The target is a CBM-cenC domain-containing protein from Bacillaceae.

Target sequence: MANINRVRNGGFEQSNPNATDSLAPFWIGTGTTEGDDDQLLGNINGDIDAGEFIAQALLPLQVGETYEFKAAITFSDDATSGTIDVSITGSPTRSFQAVNIISTDEYAFYSFTFVATEANAALAIANNSNGDIDIDVVSIKLA

Starting nanobody sequence, numbered sequentially: QVQLQESGGGLVQAGGSLRLSCAASGNRSILAVMGWYRQAPGKEREFVAAILNSGSTYYADSVKGRFTISRDNAKNTVYLQMNSLKPEDTAVYYCASLAGGYWGQGTQVTVSS

Predicted structure:
């Protein structure tokens, strides 16, 4: 069986950075998208400034199965404190420490596994750090 | 078919309060992320608040501390409690299922000075 990505528009390539709602489709929040030099793949990446968030309703999960969340993240300016928080309905929030995220022009992949407890889950990615991040290639797939 | 129906809009003096309601029907997957947007005359629609089926809530900076989004799952209804209203809050407020791209018809909120 194909291991489909449960994150819709995870690469942001369906988004229009010039639109008022630059996150659409599927993503919502106070973050934006941009189509300049900050993308990892394609022409478009997500942009979540300090205190901002993005979220979506995932494609259905199989309850009881183990999934891997994975995303490419870099800071667009240096951060000295705080976390990038990832929450999925029914799972504890998982945090990446801002001081451990690569800054300036290099993406790295950040990941964790979780066991799905809800078929209809929301994903939220919140920047609770003091720096601005770029994010791309967001996926949730069977581990 | 998903239907979203807003209510509770009206005219209120600055400093007052209103409570908006959004009655929703439809597939539970599209109700995982519910929210409110608003559009003032001559301006683009902007995000106001969201509530996820995890219970998490998020707010635009312009409304933090004044507005509260909540949800009654038994009634499939999402609420927006708007306190300390300002003339700048004047807009048509739209309820949305943010996963499925479904929007209500909107309810007018007018805050007089």
């Amino acid at each position: 069986m194909a291991n489909i990505n449960r994150v819709r528009n995870g690469g942001f390539e369906q988004s229009n950075p010039n639109a008022t709602d630059s996150l659409a489709p599927f993503w919502i929040g106070t973050g934006t998208t941009e189509g300049d030099d900050d993308q990892l793949l394609g022409n478009i990446n997500g942009d979540i400034d300090a205190g901002e968030f993005i979220a979506q309703a995932l494609l259905p999960l199989q309850v009881g199965e183990t999934y891997e969340f994975k995303a490419a993240i870099t800071f667009s300016d240096d951060a000295t404190s705080g976390t990038i928080d990832v929450s999925i309905t029914g799972s504890p929030t998982r945090s990446f420490q801002a001081v451990n995220i690569i800054s300036t022009d290099e993406y790295a992949f950040y990941s964790f596994t979780f066991v799905a407890t809800e078929a209809n889950a929301a994903l939220a990615i919140a920047n609770n750090s003091n720096g601005d991040i770029d994010i791309d290639v967001v996926s949730i797939k069977l581990a | 078919q998903v239907q979203l129906q807003e209510s509770g809009g009206g005219l209120v003096q600055a400093g007052g309060s209103l409570r908006l309601s959004c009655a929703a029907s439809g597939n539970r997957s599209i109700l995982a992320v519910m929210g409110w947007y608003r559009q003032a005359p001559g301006k683009e629609r902007e995000f106001v608040a969201a509530i996820l089926n995890s219970g998490s809530t998020y707010y635009a900076d312009s409304v933090k501390g004044r507005f509260t989004i909540s949800r009654d799952n038994a009634k499939n209804t999402v609420y927006l409690q708007m306190n300390s209203l300002k003339p700048e809050d004047t807009a048509v407020y739209y309820c949305a299922s943010l996963a499925g791209g479904y929007w209500g018809q909107g309810t007018q909120v007018t805050v007089s000075s």

Every structure and binding outcome described here is a computational prediction, not a measurement.

The first mutant changes leucine 52 to tyrosine in CDR2 and alanine 99 to tyrosine in CDR3, and is predicted to bind far worse than the starting design, which is retained. Leu52 and Ala99 rest against the target's Ala122 and Ala57, respectively. The mutant cannot be placed reliably; either aromatic ring may be too bulky for these close approaches.

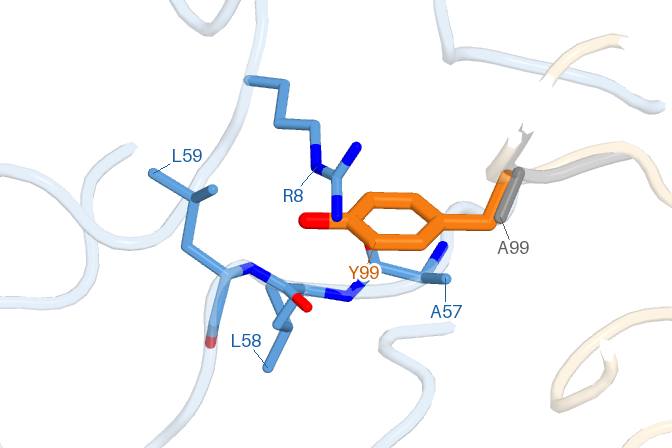
Alanine 99 to tyrosine, overlaid on the earlier pose near target Arg8, Ala57, Leu58 and Leu59, with the old side chain gray, the new one orange and target residues blue. In every panel, a dashed line is a polar contact in that particular model; a bond that most other predictions lack is treated as absent in the text.

With valine 33 changed to proline in CDR1, binding is expected to stay about level. Val33 lies against target Ile28, Gln56 and Ala57, whereas Pro33 meets Ala122 in a shifted pose. The new arrangement seems to compensate for the old contacts, and valine stays.

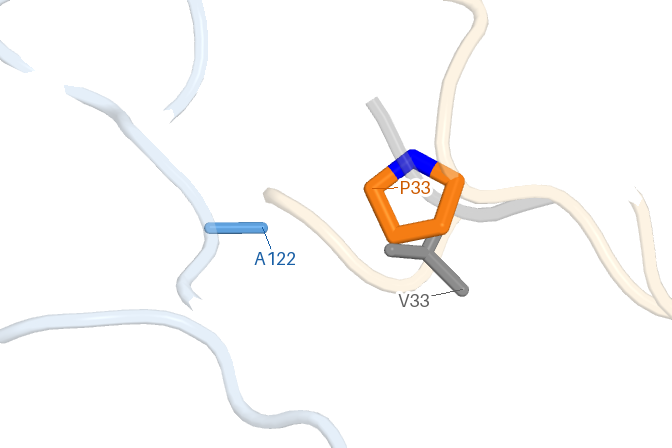
Valine 33 to proline beside target Ala122, with the old binder overlaid on the new pose.

Changing alanine 99 to methionine is predicted to be neutral. Both side chains contact target Ala57, so a longer, flexible group apparently fits without finding another partner. The change is not kept.

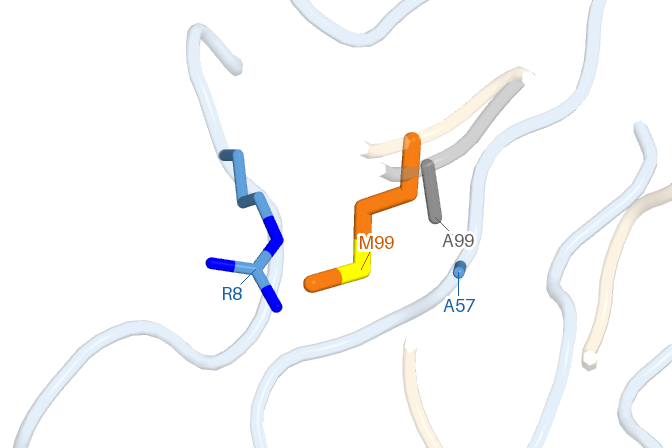
Alanine 99 to methionine, with target Arg8 and Ala57.

The mutant combining serine 54 to glutamate and tyrosine 59 to isoleucine, both in CDR2, is predicted to bind far worse and is dropped. Ser54 sits against target Thr89, while Tyr59 only grazes target Thr30. No dependable pose emerges. A larger, charged group beside Thr89 may be costly, but the two effects cannot be separated.

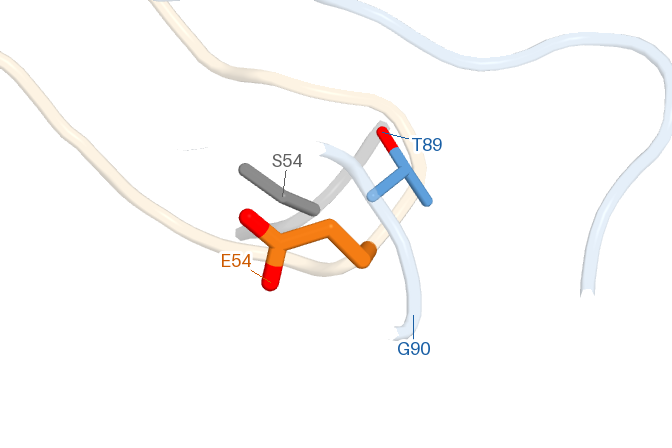
Serine 54 to glutamate, with target Thr89 and Gly90.

When valine 33 to phenylalanine is paired with leucine 52 to glycine, binding is expected to fall sharply, and neither change is kept. The mutant's placement is uncertain. Phenylalanine may crowd the target's Ile28, Gln56 and Ala57, while glycine removes the nonpolar side chain that covers its Ala122.

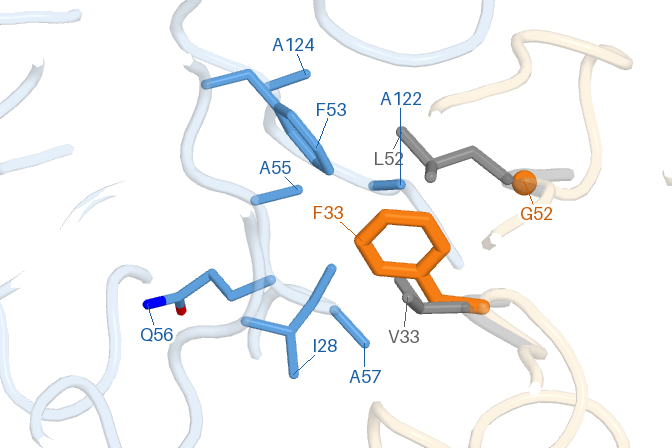
Valine 33 to phenylalanine and leucine 52 to glycine, overlaid on the earlier pose near target Ile28, Gln56, Ala57 and Ala122.

Changing arginine 28 to lysine in CDR1 is neutral for predicted binding. Each residue carries a positive charge and only brushes target Asn120, so little differs at the interface. Arginine stays.

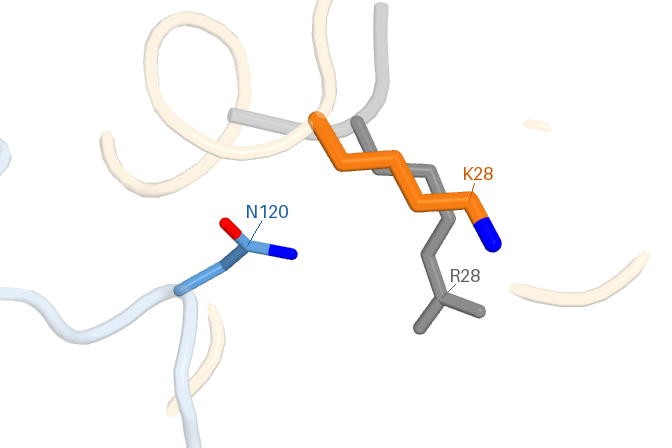
Arginine 28 to lysine, with target Asn120.

The mutant with valine 33 to tyrosine and asparagine 53 to phenylalanine is predicted to bind worse and is set aside. In CDR2, Asn53 hydrogen-bonds to target Thr89 and the backbone of target Asn120, which a phenyl ring cannot do. That loss, or crowding where Val33 meets target Ala57, could explain why no reliable pose is found.

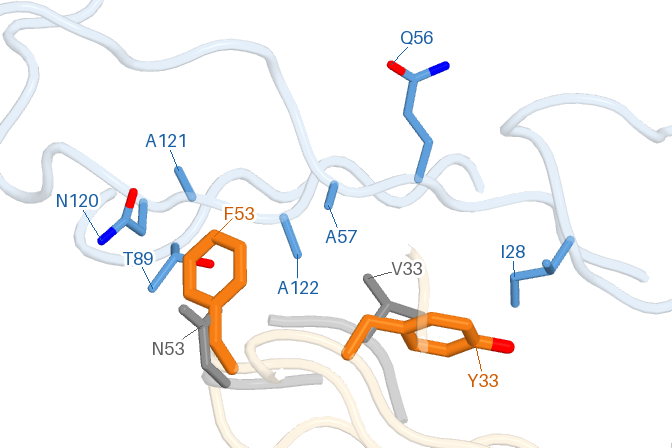
Valine 33 to tyrosine and asparagine 53 to phenylalanine, overlaid on the earlier pose near target Gln56, Ala57, Thr89 and Asn120.

Once serine 29 is changed to leucine in CDR1 and leucine 52 to arginine, binding is expected to decrease greatly, so the starting design remains. Ser29 adjoins target Asn120, and Leu52 covers target Ala122. The mutant has no well-defined pose, perhaps because a nonpolar group now faces an amide, or a charged group faces a methyl.

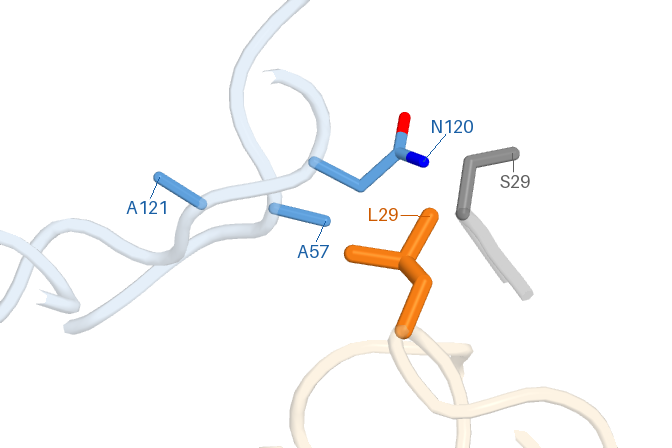
Serine 29 to leucine, with target Ala57, Asn120 and Ala121.

Combining valine 33 to tyrosine with tyrosine 58 to arginine is predicted to be strongly destabilizing, and both are discarded. The CDR2 residue Tyr58 lies against target Phe53 and Ala124, a nonpolar surface suited to its ring. Losing that ring or enlarging the binder's residue 33 could each account for the mutant's uncertain placement.

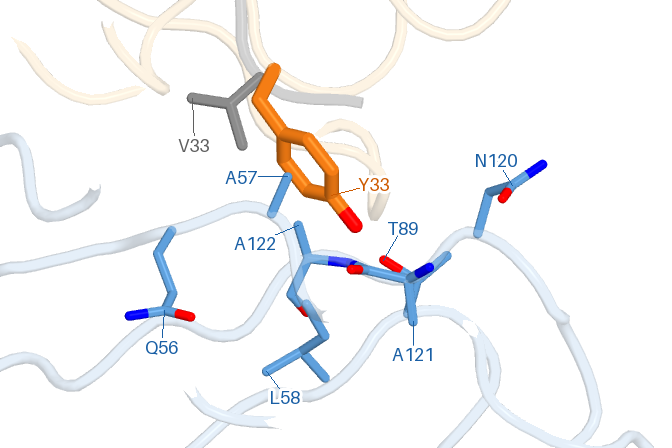
Valine 33 to tyrosine, overlaid on the earlier pose near target Gln56, Ala57, Thr89 and Ala122.

The serine 56 to isoleucine mutant, altered in CDR2, is predicted to bind better and becomes the best design so far. Ser56 has no persistent partner, whereas Ile56 lightly touches target Ser87 and Thr93. The binder's Ala32 also gains contact with target Ala122, while its Ser29 loses contact with target Asn120. The benefit may reflect a small resettling of the loops as well as added nonpolar surface.

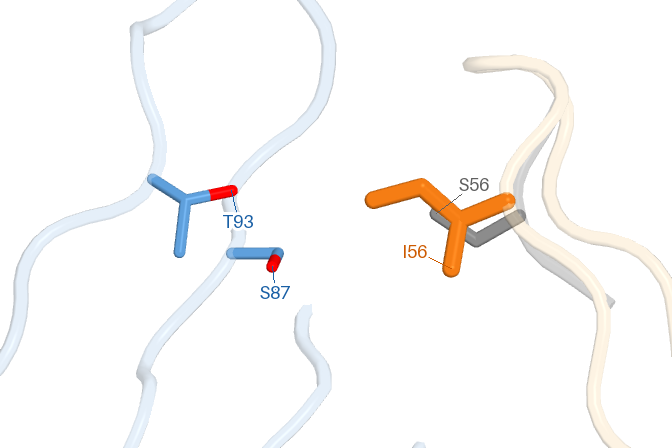
Serine 56 to isoleucine, with target Ser87 and Thr93.

With leucine 98 changed to glycine and alanine 99 to serine in CDR3, binding is expected to increase greatly over the best design so far, and both changes are carried forward. Leu98 leans on target Ile28, whereas Gly98 skims target Phe26, Trp27, Ile28 and Ala55 through Ala57. Ser99 trades alanine's firmer contact with target Ala57 for light contacts with Phe26 and Ala57. Removing the leucine may let the loop settle closer, and serine adds a hydroxyl, but neither change is tested alone.

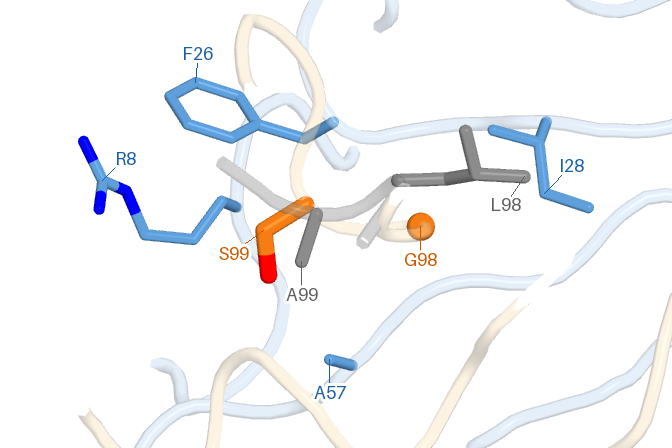
Leucine 98 to glycine and alanine 99 to serine, with target Arg8, Phe26, Ile28 and Ala57.

Changing valine 33 to aspartate and asparagine 53 to tryptophan is predicted to weaken binding severely, and the pair is not kept. The mutant lacks a trustworthy pose. Aspartate would put a charge among target Ile28, Gln56, Ala57 and Ala122, while bulky tryptophan is unlikely to preserve asparagine's hydrogen bonds to target Thr89 and Asn120.

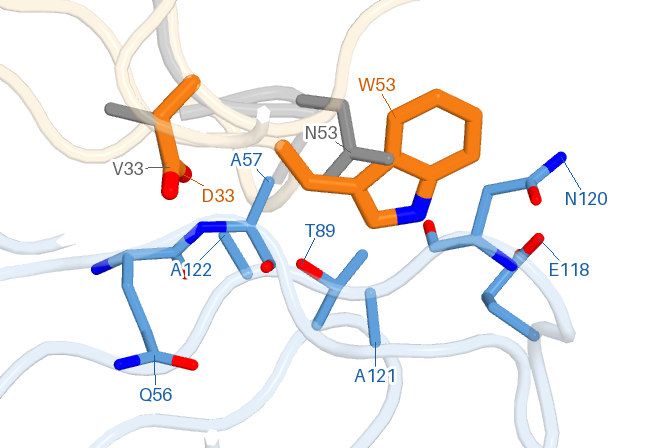
Valine 33 to aspartate and asparagine 53 to tryptophan, overlaid on the earlier pose near target Ala57, Thr89, Asn120 and Ala122.

The arginine 28 to glutamate mutant shows no clear gain or loss in predicted binding and is not adopted. Glutamate, like arginine, makes only glancing contact with target Asn120, suggesting that the sign of the charge matters little here.

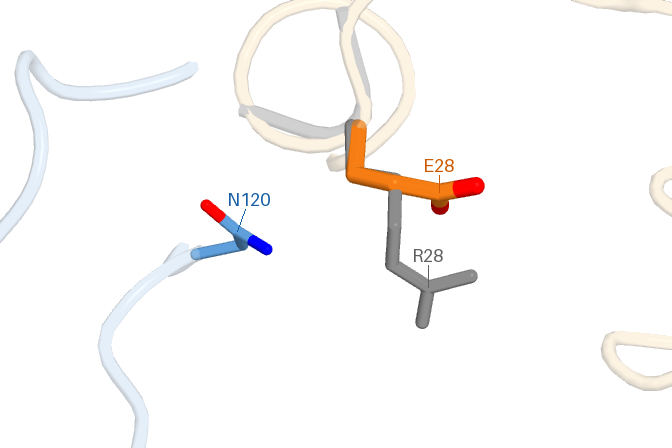
Arginine 28 to glutamate, with target Asn120.

When arginine 28 to glutamate is combined with valine 33 to leucine, binding is expected to increase, and this mutant becomes the best design so far. Leu33 keeps valine's contacts with target Ile28, Gln56 and Ala57, exchanging Ala122 for Ala55, and Glu28 sits more firmly against target Asn120. The binder's Leu52 gains target Ala124, while its Ala32 loses target Ala57. Because glutamate alone is neutral, leucine probably supplies the gain through its longer nonpolar reach.

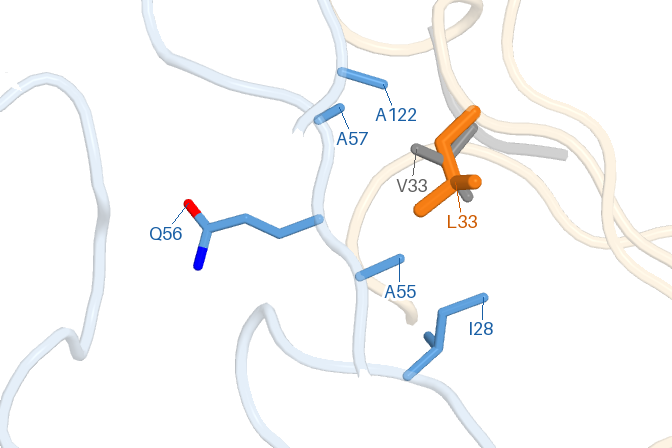
Valine 33 to leucine, with target Ile28, Ala55, Gln56, Ala57 and Ala122.

Changing glutamate 28 to leucine and isoleucine 30 to phenylalanine in CDR1 is predicted to be destabilizing, and both are dropped. Leu28 only brushes target Asn120, loosening the contact made by glutamate. Phe30 retains isoleucine's faint contact with target Ala57 and just reaches Arg8. Both nonpolar groups may remain largely exposed, though these small contact differences do not settle the cause.

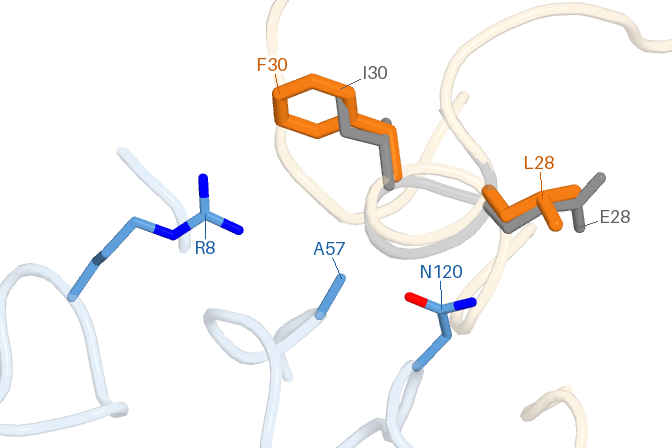
Glutamate 28 to leucine and isoleucine 30 to phenylalanine, with target Arg8, Ala57 and Asn120.

The mutant with isoleucine 30 to serine and glycine 98 to threonine is predicted to bind about as well as the best design so far, which is retained. Ser30 grazes target Ala57 as isoleucine does. Thr98 contacts target Ile28, where glycine in this design has no lasting partner, but the binder's Glu28 loses its contact with target Asn120. These effects may cancel.

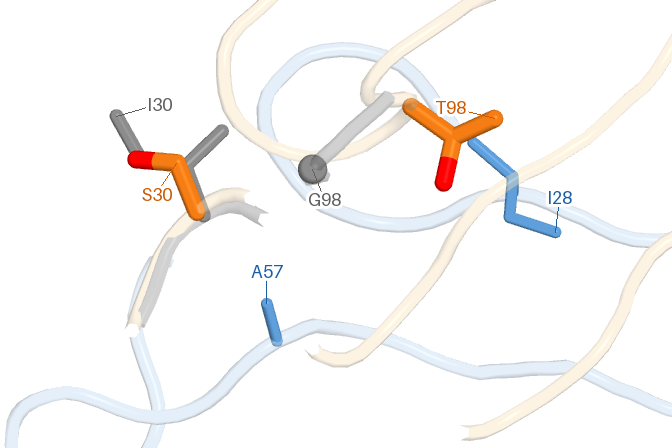
Isoleucine 30 to serine and glycine 98 to threonine, with target Ile28 and Ala57.

The best design overall carries arginine 28 to glutamate, valine 33 to leucine, serine 56 to isoleucine, leucine 98 to glycine and alanine 99 to serine. It is predicted to bind far better than the starting design, with a confidently modelled interface.

Final sequence: QVQLQESGGGLVQAGGSLRLSCAASGNESILALMGWYRQAPGKEREFVAAILNSGITYYADSVKGRFTISRDNAKNTVYLQMNSLKPEDTAVYYCASGSGGYWGQGTQVTVSS

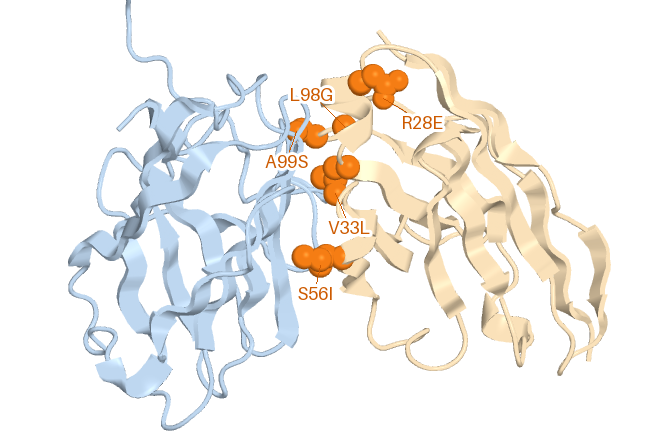
The final complex, with the target pale blue, the binder pale orange and side chains that differ from the start shown as orange spheres.

Against this target, the predictions favor nonpolar side chains of moderate size on the strand surface. The binder's Leu33 covers target Ile28 and Ala55 through Ala57, and its Leu52 covers Ala122 and Ala124. The binder's aromatic Tyr58 and framework Phe47 both meet target Phe53, with Tyr58 also reaching Ala124 and Phe47 reaching Thr30. Isoleucine is preferred to serine at binder position 56, near target Ser87 and Thr93.

Toward the target's loops, the modelled interface uses mostly small or polar residues. The binder's Asn53 hydrogen-bonds to target Thr89 and the Asn120 backbone, and its Ser54 adjoins Thr89. Its Ser29 hydrogen-bonds to target Asn120 and contacts Pro60, its Ala32 fits against Ala121 and Ala122, and its framework Glu44 meets Thr20. Binder position 28, beside target Asn120, accepts either charge. In CDR3, the predictions favor a compact pair, with glycine or possibly threonine at 98 and a serine at 99 that hydrogen-bonds to the backbone of target Ala57.

The predictions disfavor aromatic or acidic residues at binder position 33, aromatic residues at 53, replacement of Leu52 or Tyr58, and nonpolar bulk at 28 and 30 together. Each of these cautions rests on double mutants, so the cost of any single change remains uncertain.